Researcher: A cysteine sits midway along a strand of the target, a CinA family protein from Clostridia, and a minibinder lies alongside it.

The target sequence: MCGTLPCSKRKRGKHVTLEELCPLVIARARERHVTLGTAESLTGGMICSSLVGVSGASEVLLGGVCSYAESVKHRLLGVPQEIIDTVGVVSAPCASAMAEGARHALGCDVAVSATGVAGPGGGTMETPVGTVFLGIATPLQTCVEECHFEGDRRSVRRQSVEKALQMILQSI

The starting binder: MRRPRIALPLLSEGGSRVVLYIPPAHVDLIRHNGRLAIRAYRAYSDEGIIYYVPRKYDREYRRLLRRR

Backbone model:
């Protein structure tokens, strides 16, 4: 029961919960014959784990990389060390490189990435607590969205997972 | 296609900052709701996602893409 929705009431439709998103992602990926992968940091594997919870996920979900340490982002996902040393891991370039790296390492068609500051510590003026970069890499392009989520550590991580799933749906 | 991807700072419909990493040849520059925008094609659908060009960069984006 994390916090409330933002005051903005602009609605295309309703808020789709995590429980509703996961089956939709898997069903659409199966329908479109698209394979999925994840590159996770702050979410700790929750994107991949949530998708695994859907019956039939193994047909489309190839796996995920939980690149929690900076060195693992470089070693397993091929994030250029220059990105890590300059703009850092909470950044659009890093989220893009993570998503592209997961596509390569896992051999999937589409990969989503998540890197950010779940809190309560670790924020800066430039990337305050709740700042999350979510990337999605497809054969056509990679897109990174900068999000600023409200709430505690658990809520920031959950909102990141929900947004990642929404981005997958928008891309397939 | 051998051209590297370029990084395009854009805005989502909801106003979030977005960076699109795309080969220049794939950029689909359009007008949408009276604003300059890029249609980003979904990999497995004919539909596109609309991202707005920040108004302060209108001329820069037009210049970038005229070389096609």
């Amino acid at each position: 029961m994390c916090g409330t929705l933002p005051c903005s009431k602009r609605k295309r439709g309703k808020h789709v919960t995590l429980e509703e998103l996961c089956p939709l992602v898997i069903a659409r990926a199966r329908e479109r014959h698209v394979t999925l992968g994840t590159a996770e940091s702050l979410t700790g594997g929750m994107i991949c784990s949530s998708l695994v919870g859907v019956s039939g996920a193994s047909e489309v979900l190839l796996g995920g990389v939980c690149s929690y340490a900076e060195s693992v982002k470089h070693r397993l996902l091929g994030v250029p060390q220059e990105i890590i040393d300059t703009v850092g891991v909470v950044s659009a370039p890093c989220a893009s490189a993570m998503a592209e790296g997961a596509r390569h390492a896992l051999g999937c068609d589409v990969a989503v990435s998540a890197t950010g500051v779940a809190g309560p510590g670790g924020g800066t003026m430039e990337t305050p607590v709740g700042t999350v970069f979510l990337g999605i890499a497809t054969p056509l392009q990679t897109c990174v969205e900068e999000c600023h989520f409200e709430g505690d550590r658990r809520s920031v991580r959950r909102q990141s997972v929900e947004k990642a799933l929404q981005m997958i749906l928008q891309s397939i | 296609m051998r051209r590297p991807r370029i990084a395009l700072p854009l805005l989502s419909e909801g106003g979030s900052r977005v960076v699109l990493y795309i080969p220049p040849a794939h950029v689909d520059l359009i007008r949408h709701n009276g604003r300059l925008a890029i249609r980003a094609y979904r990999a497995y659908s004919d539909e596109g996602i609309i991202y707005y060009v920040p108004r302060k960069y209108d001329r820069e984006y037009r210049r970038l893409l005229r070389r096609r």

Modeller: That is target Cys143, and the binder's second strand pairs with the stretch around it. Every structure here is a model, and every effect on binding is predicted from it, not measured.

Researcher: Is swapping in R5K, V18K and I22Q harmful or helpful?

Modeller: Very harmful, the predictions say. No reliable pose emerges. Binder loop residue Arg5 ordinarily salt-bridges target Glu100, while strand residues Val18 and Ile22 rest on target Glu145 and Gln141. The three swaps share the suspicion.

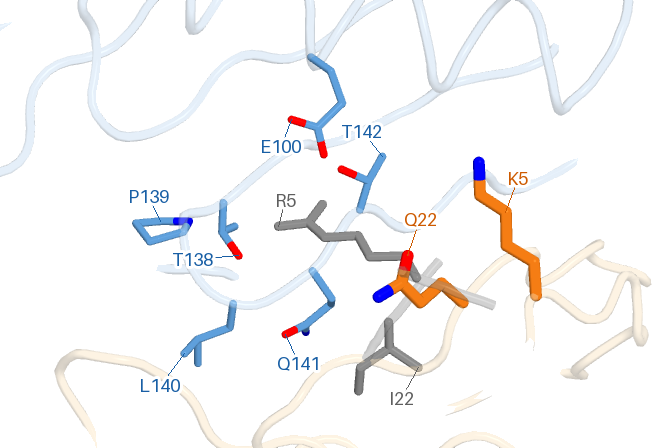
R5K and I22Q near target Glu100 and Gln141, overlaid on the earlier pose, with old side chains gray, new ones orange and target residues blue. Each close-up shows one of several predicted models, with close polar atoms joined by dashes; some don't hold up in repeat predictions, and the text doesn't count them.

Researcher: Does L20F compromise binding relative to the incumbent?

Modeller: Yes, badly, as modelled. Leucine on the pairing strand touches target Gln141 and Cys143; phenylalanine keeps only Cys143, and contacts elsewhere loosen. The rigid ring probably fits poorly.

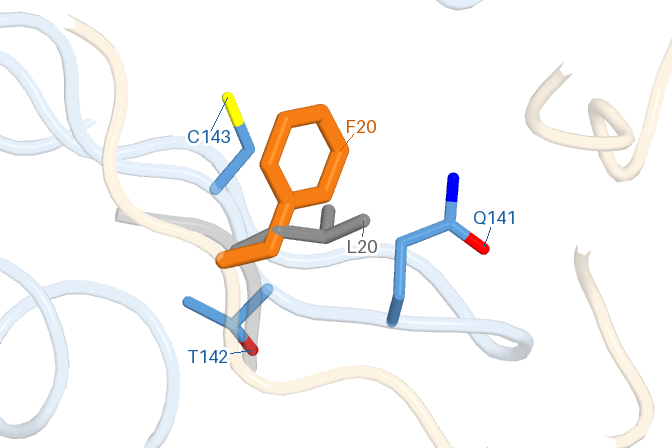
L20F beside target Gln141 and Cys143.

Researcher: How would you rate Y21R: helps, hurts or neutral?

Modeller: It hurts greatly in prediction, leaving no trustworthy pose. This strand tyrosine covers target Ser96, Thr142 and Val144. Losing its ring may matter, at least in this background.

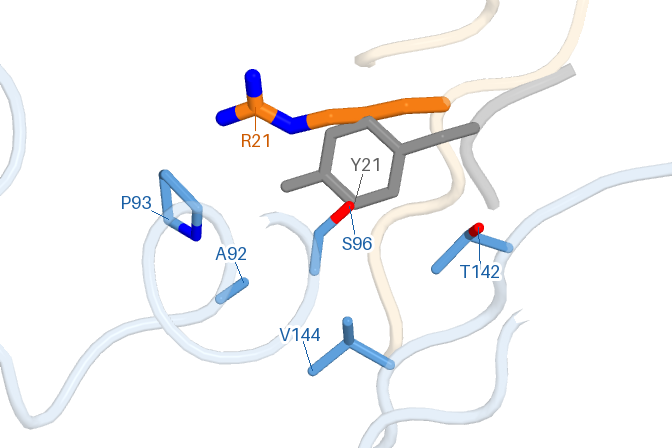
Y21R overlaid on the earlier pose, near target Ser96, Thr142 and Val144.

Researcher: Is Y21H harmful or helpful?

Modeller: Neither, by prediction. Histidine keeps a flat ring against target Ser96 and Thr142, and a hydrogen bond to Ser96 may offset the lost Val144 contact. The incumbent stays.

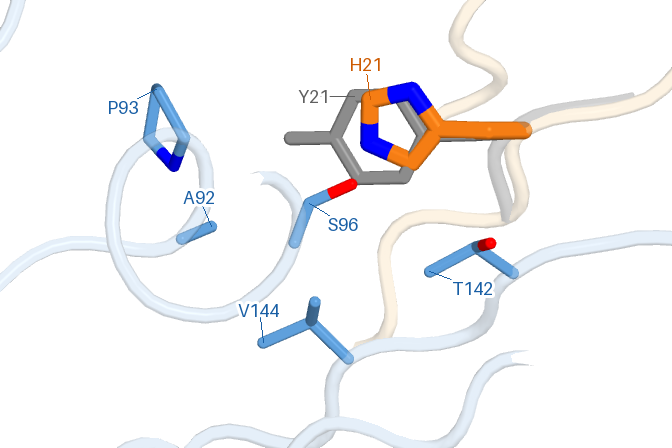
Y21H beside target Ser96, Thr142 and Val144.

Researcher: Does R17L compromise binding?

Modeller: Yes, severely in the model, which finds no dependable pose. This strand arginine pairs with target Glu146 through both backbone and salt bridge. Leucine cannot supply the charge, a likely cause.

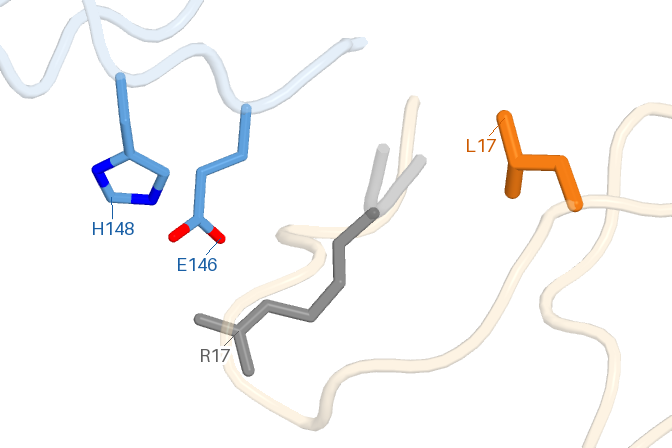
R17L overlaid on the earlier pose, near target Glu146 and His148.

Researcher: Your rating for R5H, Y21Q and I22Y?

Modeller: They hurt predicted binding. His5 loses the bridge to target Glu100, Gln21 holds only target Thr142, and Tyr22 merely grazes target Leu140 and Gln141. Any of these losses could contribute.

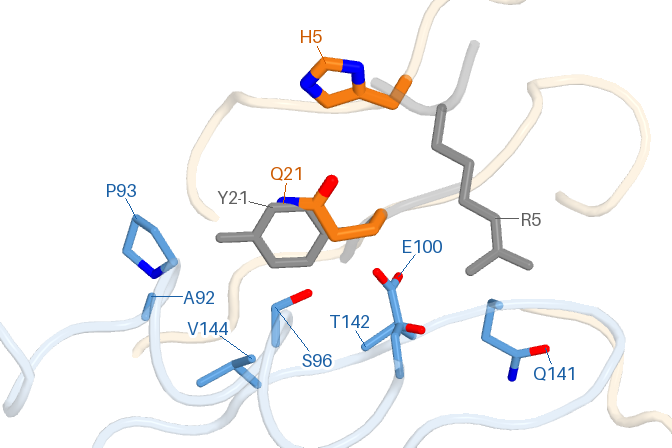
Y21Q and R5H near target Ser96, Glu100 and Thr142.

Researcher: Are R5K, V19A and Y41A harmful or helpful?

Modeller: Very harmful, with no convincing pose predicted. In the incumbent, strand residue Val19 touches target Ala92, and loop residue Tyr41 makes a backbone hydrogen bond to target Gln141. Lys5 again accompanies a failure, but never appears alone.

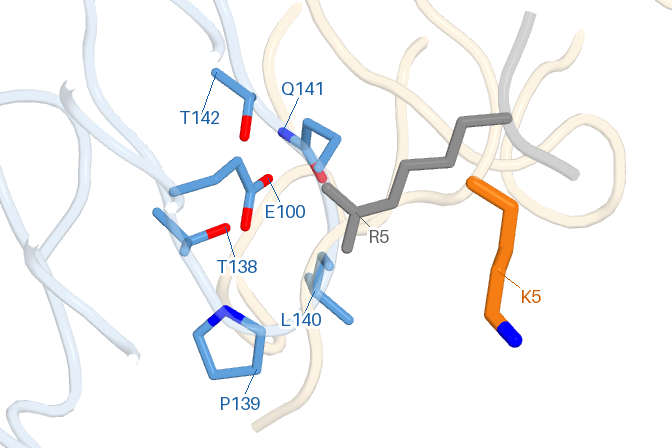
R5K overlaid on the earlier pose, near target Glu100 and Thr142.

Researcher: Do Y21K, H26V and A40N compromise binding?

Modeller: Yes, heavily, and the computed pose is unreliable. Binder His26, in a loop, and Ala40, on a strand, only brush the target, so the lost tyrosine ring is a plausible but unproven culprit.

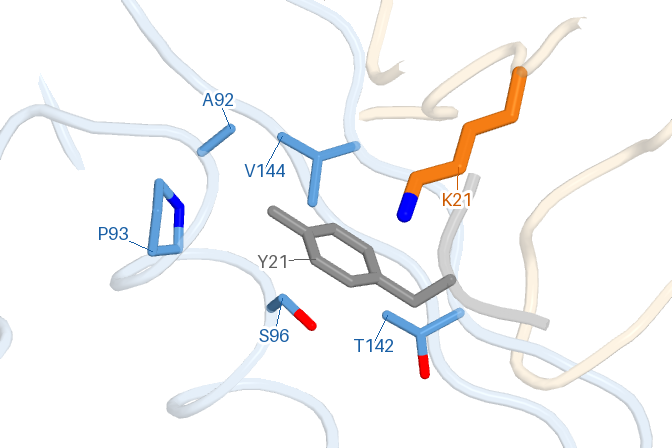
Y21K overlaid on the earlier pose, near target Ser96, Thr142 and Val144.

Researcher: How does Y57K rate?

Modeller: It helps predicted binding and becomes the incumbent. Neither side chain at this loop position steadily touches the target. Binder Ala43 gains contact with target Pro139, but the contacts offer no clear explanation.

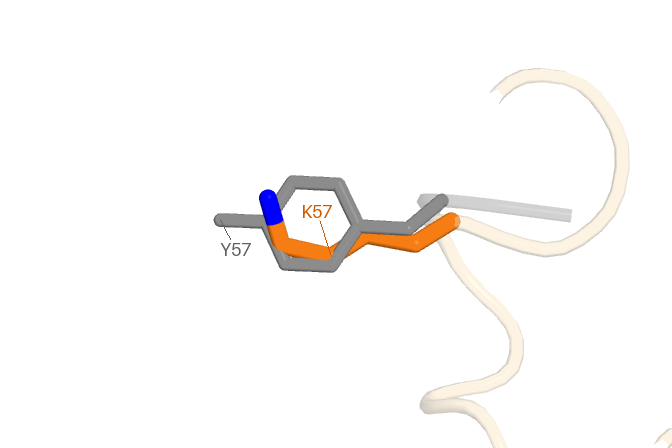
Y57K, with no target residue close enough to show.

Researcher: Are V19I, Y21R and I49M harmful or helpful?

Modeller: Neither, in the model, so the incumbent stands. Ile19 and Arg21 lose their packing but keep backbone bonds to target Val144 and Thr142. Met49, on another strand, still touches target Gln170. Arginine at 21 is tolerable in this company, so the ring is not indispensable.

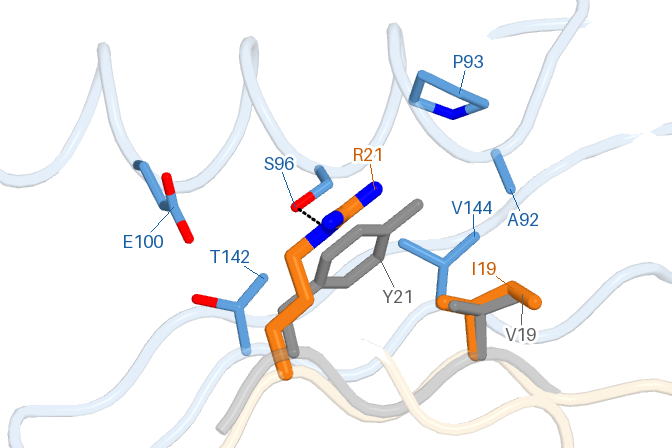
Y21R and V19I near target Ala92, Thr142 and Val144.

Researcher: Do Y41R, G48P and I49L compromise binding?

Modeller: No, they are a predicted improvement and carry forward. Arg41 keeps the backbone bond to target Gln141, Leu49 skims Gln141 and Gln170, and binder Arg5 now leans on Gln141. Pro48 makes no steady contact but may stiffen its loop. No swap can claim sole credit.

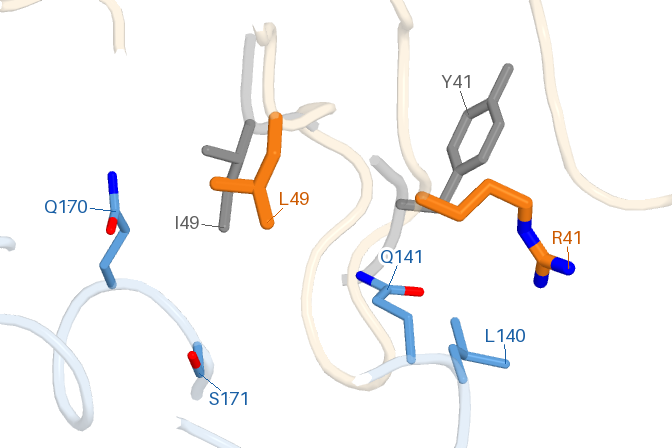
Y41R and I49L near target Gln141 and Gln170.

Researcher: What is your rating for R42Q?

Modeller: Neutral, as computed, and not adopted. Both residues in this loop hydrogen-bond to target Gln170's backbone, so the charge seems unnecessary. Binder Tyr44 gains a hydrogen bond to target Asp109, without evident benefit.

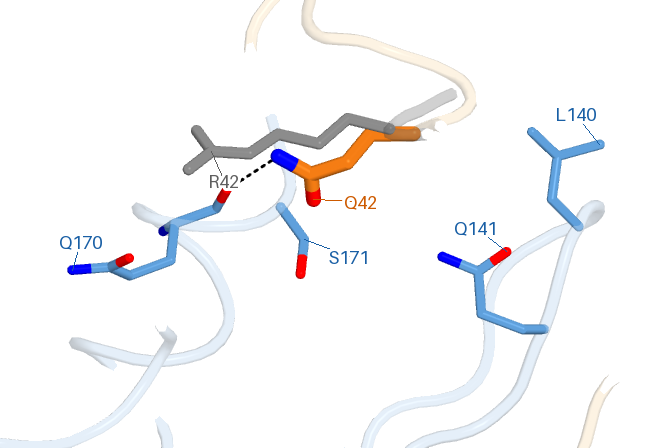
R42Q beside target Gln170 and Ser171.

Researcher: Are L20P, Y44L and Y51T harmful or helpful?

Modeller: Very harmful, with no credible pose predicted. Proline tends to disrupt strands. Binder Tyr44 normally reaches from its loop across target Val34, Val110, Pro139 and Ile172, and strand residue Tyr51 covers target Cys143. Smaller replacements probably cover less, though blame cannot be divided.

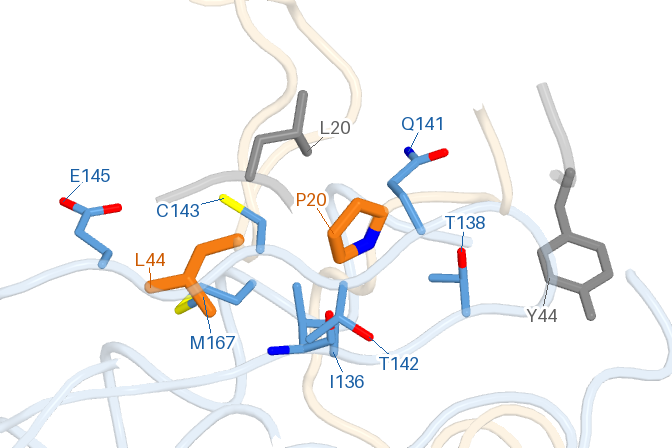
Y44L and L20P overlaid on the earlier pose, with target Gln141, Cys143 and Met167.

Researcher: Do P23R, I38V and R42Q compromise binding?

Modeller: No, they improve predicted binding, making a new incumbent. Loop residue 23 gives up a faint touch on target Leu140, and strand residue 38 has no steady contact either way. The gains at target Asp109 and Pro139 also arise with R42Q alone, which is neutral, so they leave the improvement unexplained.

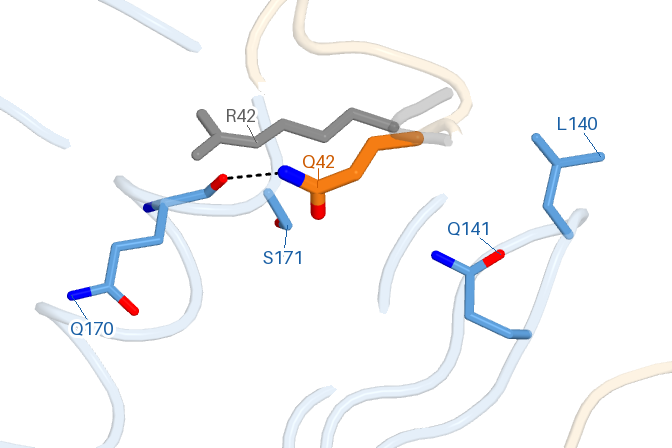
R42Q near target Leu140 and Gln170.

Researcher: How do V18R, R41F and L49M rate?

Modeller: They hurt, by prediction. Arg18 salt-bridges target Glu145 but approaches target Lys163, where like charges may repel, and binder Ser16 stops packing against Glu145. Phe41 keeps its backbone bond, while Met49 trades target Gln141 for Gly3 and Gln170. The cause is not isolated.

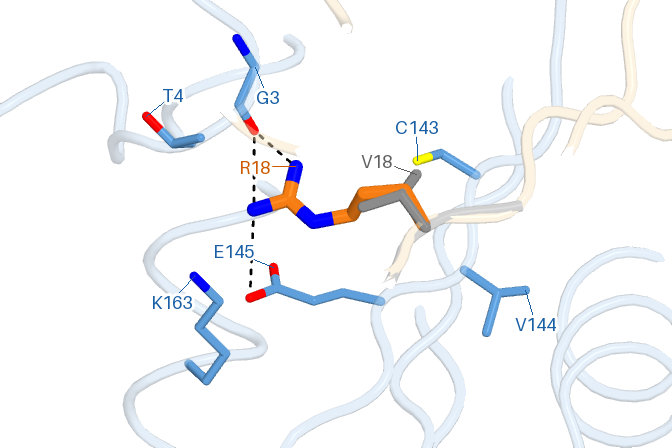
V18R near target Glu145 and Lys163.

Researcher: Are A25E, R41L and S45Y harmful or helpful?

Modeller: Very harmful in the model, and the pose shifts. Among these loop residues, Glu25 remains without steady contact, Leu41 loses the bond to target Gln141, and Tyr45 loses serine's contact with target Ile172. Tyrosine may be too bulky there.

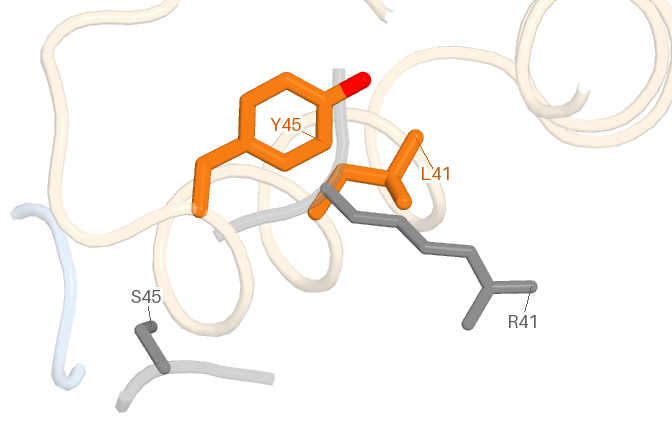
S45Y and R41L, with the old binder overlaid on the new pose and no target residue close enough to show.

Researcher: Which design comes out best?

Modeller: The one carrying P23R, I38V, Y41R, R42Q, G48P, I49L and Y57K. Its predicted binding is far better than the start's, with a confidently modelled interface.

Its sequence: MRRPRIALPLLSEGGSRVVLYIRPAHVDLIRHNGRLAVRARQAYSDEPLIYYVPRKKDREYRRLLRRR

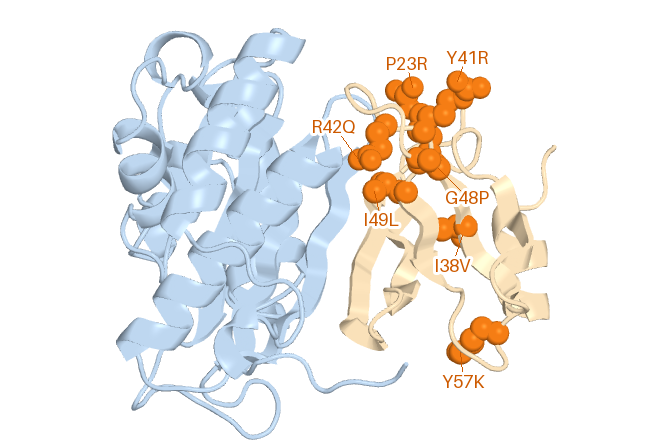
The final complex, target pale blue and binder pale orange, with changed side chains as orange spheres.

Researcher: What does this target want from a binder?

Modeller: The predictions favor a strand paired with target Thr142, Val144 and Glu146. On the binder, they favor arginines at 5 and 17 facing target Glu100 and Glu146, compact hydrophobic residues at 18, 19 and 22, leucine at 20, and usually a ring at 21. Every improved design also keeps Tyr44 on the target's hydrophobic patch, Tyr51 against target Cys143, and a hydrogen-bond donor at 42.

They disfavor phenylalanine at 20 and leucine at 17. Less certainly, since these come in combinations, avoid proline in the pairing strand, positive charge near target Lys163 and bulk at binder position 45.